Design review of a minibinder against a Streptomycetaceae S9 family peptidase

The starting design is a 91-residue minibinder that lays its first strand alongside the C-terminal stretch of its target, an S9 family peptidase from Streptomycetaceae, or possibly one domain of it. All structures and changes in binding described here are computed, not measured.

Target: MECPSLSPDGTRLAYRSRLSGGGWRLTVLRLADLAELPLAETRSADDQPAWLDDATVAYGLPHDGTDADVWAVPADGSGRPAVLARDAESPAVLR

Starting design: RPGDRTLLVVSRPRYDGDDLVFTVRALVLNADLEELSRGSARVRFPRRDAGRPRLERPVVVRFPDGRVLVRVRLIVDIDDADRATVRFEFL

Predicted starting complex, target first:
């Protein structure tokens, strides 16, 4: 578990899980029972995740060498990643 | 109401010749995560041979009149805090 980010309601952690074949999987840990849920982002995102709200996790993803965008994905394992901010990385979220 | 808005701070480091240029953006998002407003600032540092700069966790200051100030601090020197502060103000 690397660089966890606590959900706004304090019930879950978002983190990067190291895959056995290399790379990372964006994953959510439910604190009540320690259940782990991989999110719908299958590309290797090695930037630190951040919660936009209790339903959504944001993260940076590189493309084309040094370029990167910030994406968002549902925190319940459903859906697909969507671009949130182009030409950006290292999202930090404040409320 | 603070609970209805989300502040997203993102950054992009880039080398420009002998300088490291850090572009910092602060975006105010509504409940549907659509952008309502943004601020952007660039901070330029001389090239360093040791370490890479990082953002400290941003700090939000909320004023009674409804203004929101976002302070983002950058640390560029591993041995000491060569810091720059970027301020964004939203209404």
């Amino acid at each position: 578990m690397e660089c966890p980010s606590l959900s706004p309601d304090g019930t879950r952690l978002a983190y990067r899980s190291r895959l056995s074949g290399g790379g990372w999987r964006l994953t959510v840990l439910r604190l009540a029972d320690l259940a782990e849920l991989p999110l719908a982002e299958t590309r290797s995102a090695d930037d630190q995740p951040a919660w936009l709200d209790d339903a959504t996790v944001a993260y940076g993803l590189p493309h084309d060498g040094t370029d990167a965008d910030v994406w968002a994905v549902p925190a319940d394992g459903s859906g697909r990643p969507a671009v949130l901010a182009r030409d950006a990385e290292s999202p930090a979220v404040l409320r | 109401r603070p609970g209805d808005r989300t502040l997203l701070v993102v950054s992009r480091p880039r080398y420009d010749g002998d300088d490291l240029v850090f572009t910092v953006r602060a975006l105010v998002l509504n409940a549907d995560l659509e952008e309502l407003s943004r601020g952007s600032a660039r901070v330029r540092f001389p090239r360093r041979d040791a370490g890479r700069p990082r953002l400290e966790r941003p700090v939000v200051v909320r004023f009674p009149d409804g203004r929101v100030l976002v302070r983002v601090r950058l640390i560029v020197d591993i041995d000491d805090a060569d810091r720059a502060t970027v301020r964004f103000e939203f209404l």

Binder Leu7, Val9 and Ser11 make backbone hydrogen bonds with target Leu94, Ala92 and Glu89, respectively. Binder Leu8 and Val10 cover a nonpolar patch around target Pro91, while binder Arg12, Arg14 and Arg25 gather around target Asp87. Each trial is compared with the best design so far, called the baseline, and all swaps are in the binder.

Trial 1, Arg5Glu, is predicted to be tolerated, with no real change. Either side chain only grazes target Arg95, which may be why reversing the charge matters so little in this pose. The baseline keeps Arg5.

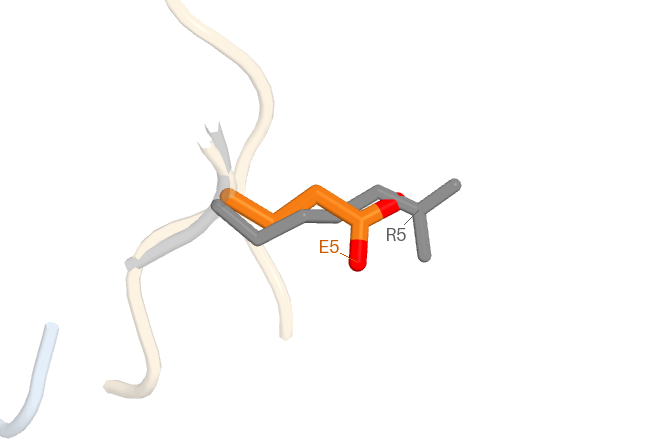
Arg5Glu, with the old side chain gray and the new one orange; target residues, blue in other close-ups, are too distant to be drawn. Throughout, dashed lines are the polar contacts of just the one model drawn; the text counts only contacts that most of the models share.

Trial 2 combines Leu8Ile + Val10Lys + Leu29Asp and is predicted to be severely damaging. In the baseline, Leu8 rests on target Leu84 and Pro91, Val10 rests on target Ala88 and Pro91, and Leu29 skims target Leu52. The variant cannot be placed reliably. A lysine facing the nonpolar patch is a plausible cause, but no swap is isolated.

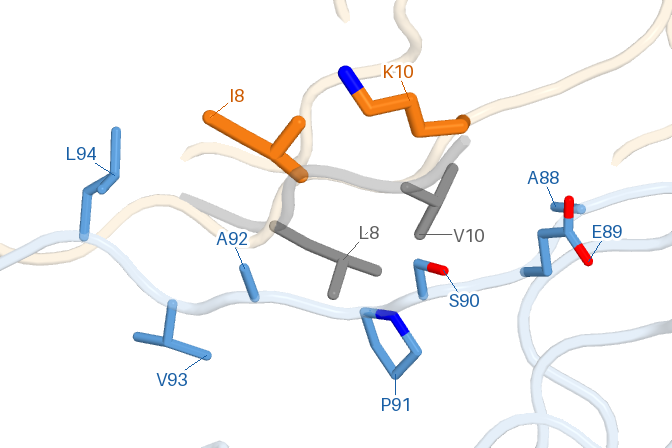
Leu8Ile + Val10Lys beside target residues Ala88 through Leu94.

In trial 3, Leu33Met is predicted to be tolerated, without a gain that would change the baseline. Leucine in this loop touches target Leu52 and Thr56. Methionine, also nonpolar, keeps only the Leu52 contact, and the salt bridge from binder Arg14 to target Asp87 disappears at little apparent cost.

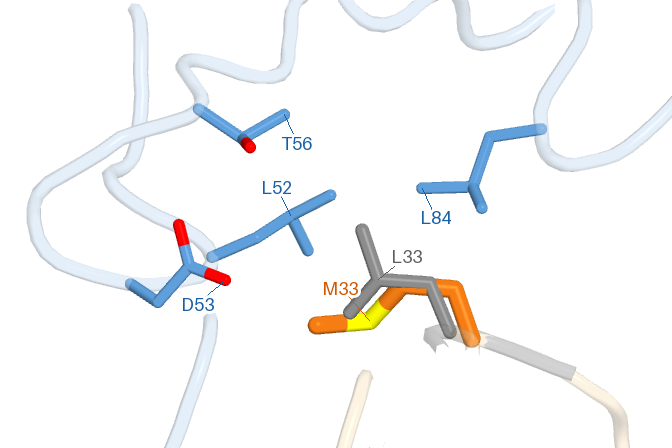
Leu33Met with target Leu52, Asp53, Thr56 and Leu84.

Val9Trp + Arg14His + Arg62Ala, trial 4, is predicted to be damaging. Position 9 trades its backbone bond with target Ala92 for packing against target Ala85 and Ala88. His14 loses the salt bridge to target Asp87, and Ala62 loses a glancing contact with target Arg95. The binder shifts and also releases target Leu94, so disrupted strand pairing may contribute.

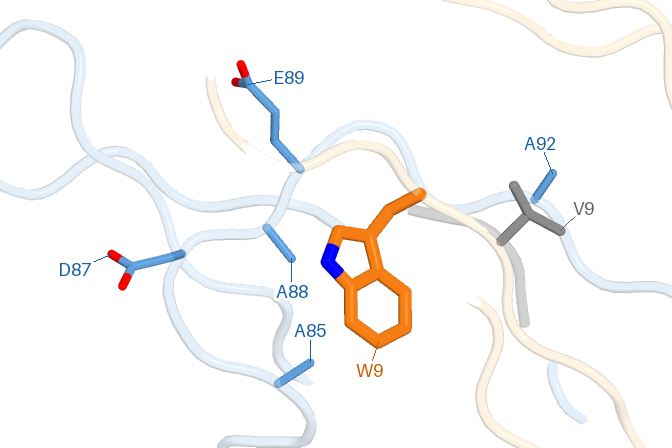
Val9Trp near target Ala85, Ala88 and Ala92.

Trial 5 makes the single swap Leu33Asp, which is predicted to be damaging. The packing against target Leu52 and Thr56 is lost, aspartate finds no lasting partner, and the pose moves. A carboxylate probably fits poorly between the target's nonpolar Leu52 and acidic Asp53.

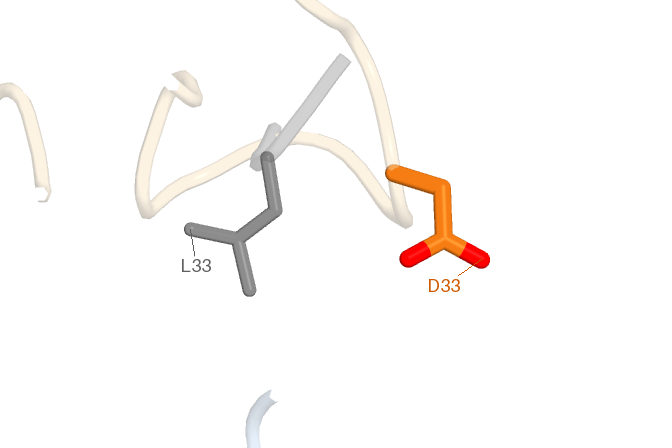
Leu33Asp, with the old binder laid onto the new pose and no target residue near enough to draw.

Trial 6 makes the single swap Leu7Phe, which is predicted to be advantageous. Both residues form a backbone bond with target Leu94 and pack against it. The broader ring may cover that leucine better, though the contacts alone do not explain the gain. Phe7 enters the baseline.

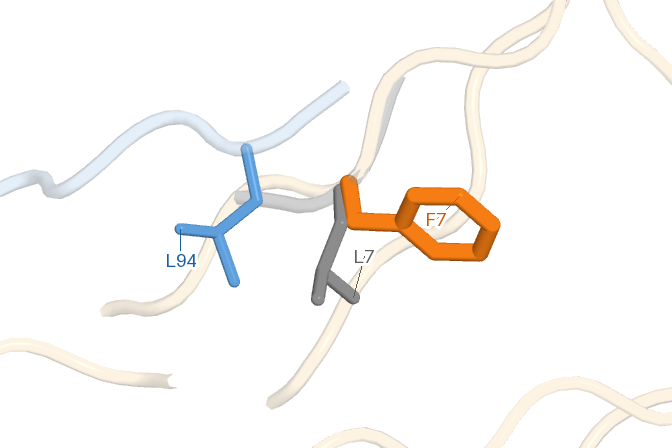
Leu7Phe beside target Leu94.

For trial 7, Phe7Ile + Ser11Ala + Arg62Gln is predicted to be highly damaging. The original residues hydrogen-bond to the target backbone at Leu94, Glu89 and Arg95, respectively, spanning both ends of the paired strand. No trustworthy pose emerges afterward, and the loss cannot be assigned to one swap.

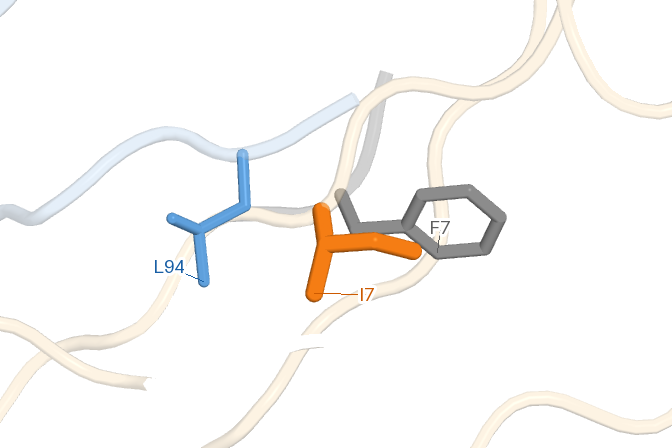
Phe7Ile beside target Leu94.

Trial 8, Phe7Leu + Val60Ile + Arg62Lys, is predicted to be severely damaging. The binder shifts, Leu7 moves from target Leu94 to Pro91, and positions 60 and 62 lose their respective holds on target Leu94 and Arg95. Binder Val9 also unpairs from target Ala92. Chemically conservative swaps can together rearrange a modelled interface.

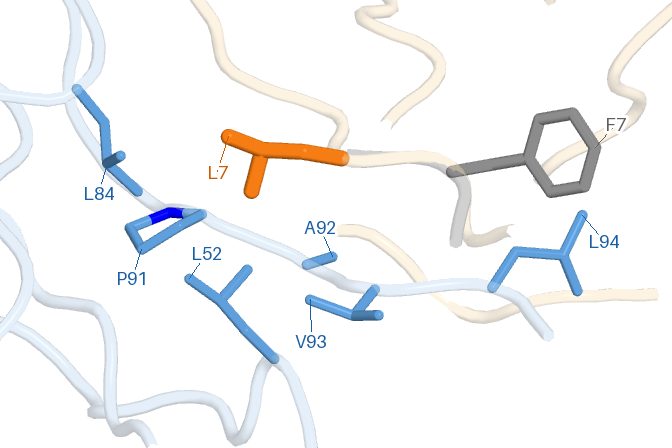
Phe7Leu with target Leu84, Pro91 and Leu94.

Ser11Glu, alone in trial 9, is predicted to be strongly damaging. Serine pairs through its backbone with target Glu89, whereas the variant has no dependable placement. A reasonable inference is that the larger, negative side chain is unwelcome beside target Glu89 and Asp87.

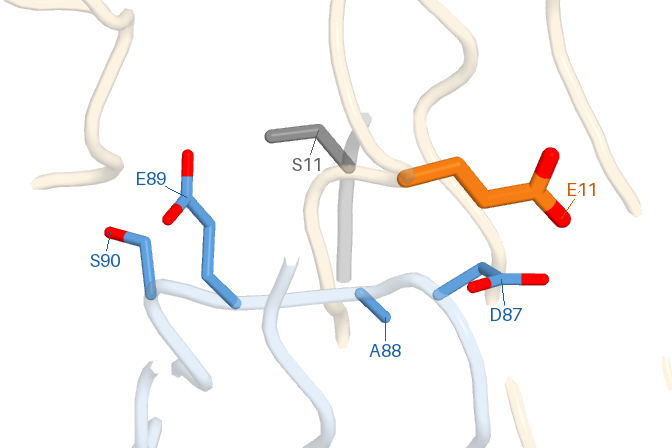
Ser11Glu near target Asp87, Ala88, Glu89 and Ser90.

Trial 10 introduces Arg25Tyr and is predicted to be very damaging. Arginine hydrogen-bonds to the backbone of target Arg86 and Asp87. Tyrosine makes no stable contact, and the binder slips, pulling Phe7 off target Leu94. A rigid phenol probably cannot replace arginine's reach and multiple hydrogen-bond donors.

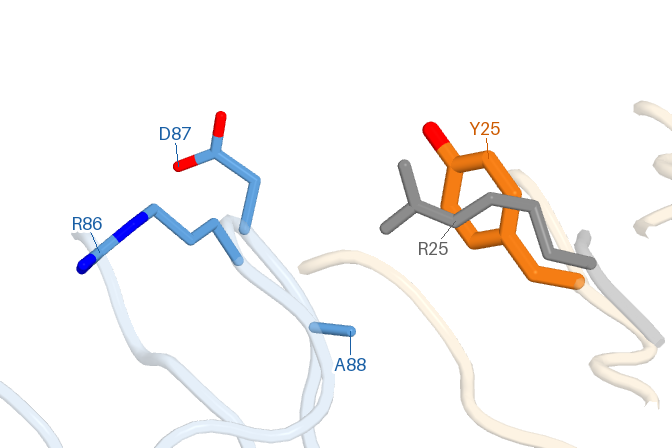
Arg25Tyr with target Arg86, Asp87 and Ala88.

In trial 11, Phe7Tyr is predicted to be tolerated and essentially neutral. Tyrosine preserves both the backbone bond and the packing with target Leu94, and its hydroxyl gains no partner. The baseline retains Phe7.

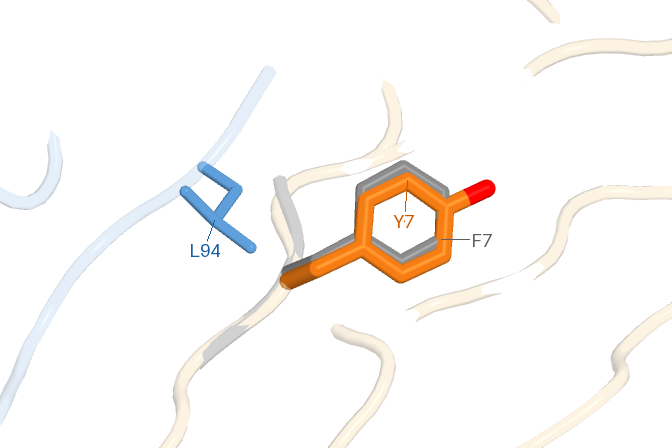
Phe7Tyr beside target Leu94.

Trial 12 brings Ala31Ile + Leu33Glu + Pro58Asn, a set predicted to be severely damaging. Position 31 loses its faint contact with target Asp53, and position 58 no longer lies against target Ala92 and Leu94. Baseline Leu33 touches target Leu52, Asp53 and Thr56, but in the shifted pose Glu33 puts a like charge near that aspartate. Repulsion would agree with the Leu33Asp result, although the other swaps may share the blame.

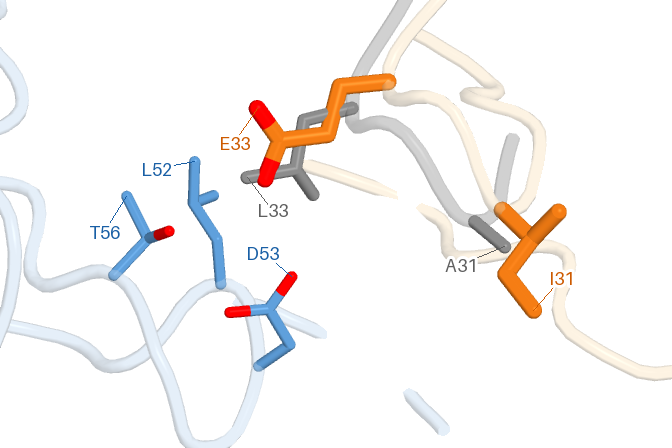
Ala31Ile + Leu33Glu near target Leu52, Asp53 and Thr56.

Phe7Trp + Arg12His + Leu33Tyr, trial 13, is predicted to be damaging. Trp7 leaves target Leu94 for target Leu52, Val70, Leu84 and Pro91 as the strand pairing slides by one residue. His12 gives up salt bridges to target Asp67 and Asp87, instead touching target Thr66 and hydrogen-bonding to target Glu89. Tyr33 stays against target Leu52 and hydrogen-bonds to target Asp53. The new contacts apparently do not repay the lost ones.

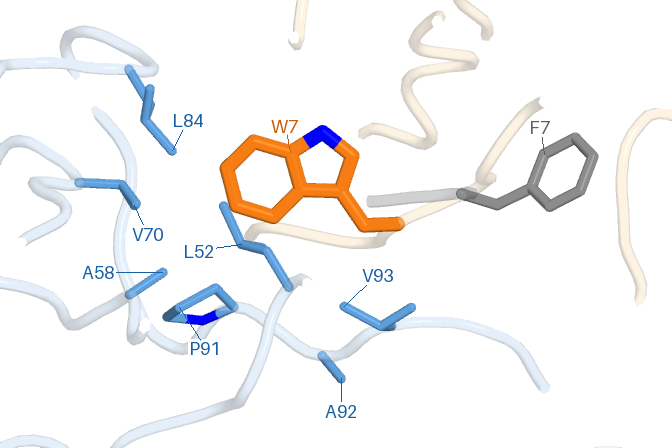
Phe7Trp among target Leu52, Val70, Leu84 and Pro91.

Trial 14, Phe7His, is predicted to be damaging. Histidine settles against target Leu52 and Val93, while binder Thr6 takes over the backbone bond to target Leu94 and binder Leu8 leaves the nonpolar patch. The smaller, more polar ring may hold target Leu94 less well than leucine or the larger aromatics do.

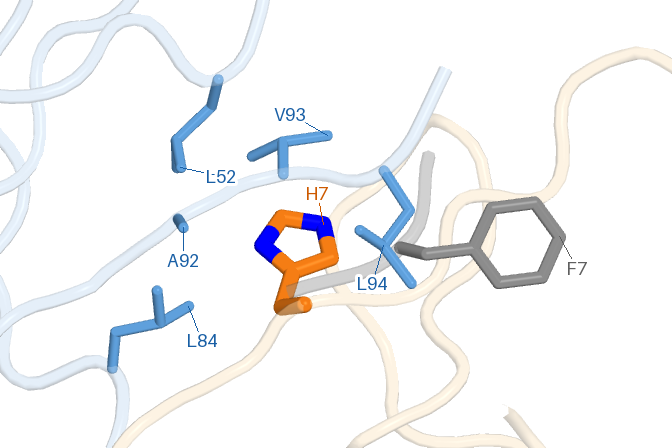
Phe7His with target Leu52, Val93 and Leu94.

In trial 15, Phe7Trp + Pro13Lys + Pro58Met is predicted to be damaging. Trp7 keeps the contacts with target Leu94 and reaches target Arg95, and Met58 adds target Val93 to its packing. However, Lys13 only brushes target Glu89, where proline sat against it, and binder Arg62 loses its bond to target Arg95. These mixed changes offer no clear explanation, though removing two prolines may loosen the binder.

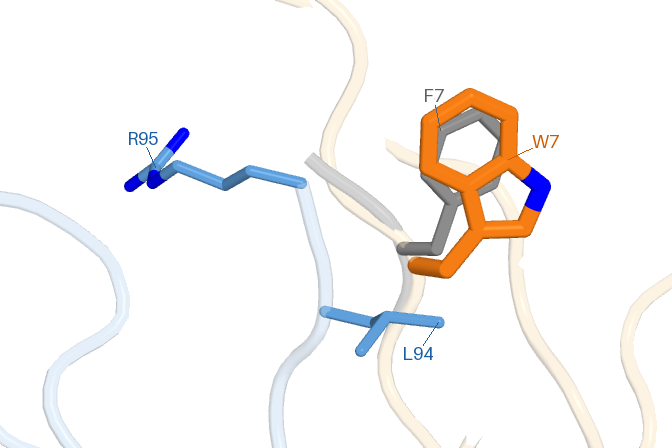
Phe7Trp beside target Leu94 and Arg95.

Trial 16 combines Phe7Leu + Leu33Asn + Val86Pro and is predicted to be advantageous. The strand slides by one residue, taking position 7 from target Leu94 to target Leu84 and Pro91. Asn33 keeps contact with target Leu52, and its neutral amide suits a new hydrogen bond to target Asp53. Where Val86 had no lasting contact, Pro86 packs against target Glu89 and makes a backbone hydrogen bond to target Ser90. Similar slides accompany losses in trials 13 and 14, so neither the shift nor any single swap can take the credit. All three swaps are carried forward.

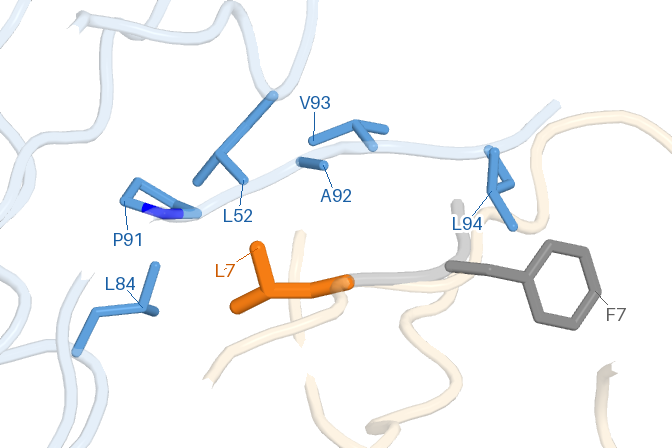
Phe7Leu with target Leu52, Leu84, Pro91 and Leu94.

The trial 16 design is the best overall and is predicted to bind far better than the start. Because position 7 returns to leucine, its net difference is just Leu33Asn + Val86Pro, and its interface is modelled with confidence.

Final design: RPGDRTLLVVSRPRYDGDDLVFTVRALVLNADNEELSRGSARVRFPRRDAGRPRLERPVVVRFPDGRVLVRVRLIVDIDDADRATPRFEFL

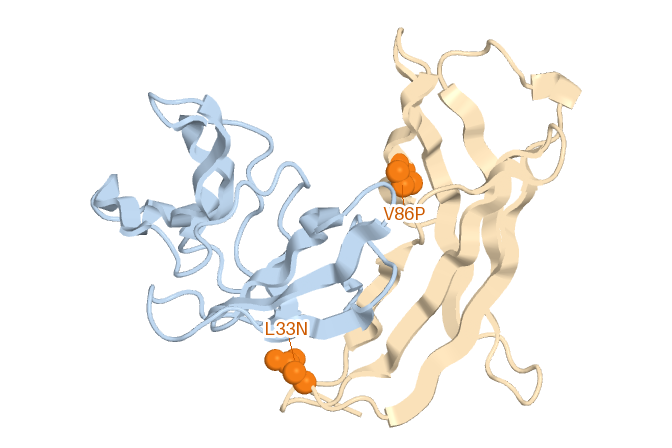
The final complex, with the target pale blue, the binder pale orange and the side chains that differ from the start as orange spheres.

The predictions favor a binder that pairs a strand with target Leu94, Ala92 and Glu89, as Thr6, Leu8 and Val10 do in the final pose. They also favor nonpolar cover along that strand. Binder Leu7 and Val9 share the patch formed by target Val70, Leu84, Ala88 and Pro91, while binder Phe88 and Phe90 cover target Ala92 and Leu94. In the earlier pairing, where position 7 faces target Leu94, phenylalanine or tyrosine is preferred there.

Around the strand, the models favor arginines facing the target's acids. Binder Arg5, Arg12 and Arg14 form salt bridges with target Asp53, Glu89 and Asp87, so the early tolerance of Glu5 may not survive in this pose. Binder Arg25, which holds the target backbone at Arg86 and Asp87, has the clearest individual support. Position 33 fares best with an uncharged side chain that touches target Leu52, and Asn33 and Pro86 are best kept together until tested apart. The predictions argue against acidic residues at binder positions 11 and 33, histidine at 7 and tyrosine at 25, and, less certainly, against charged or very bulky side chains at 9 and 10.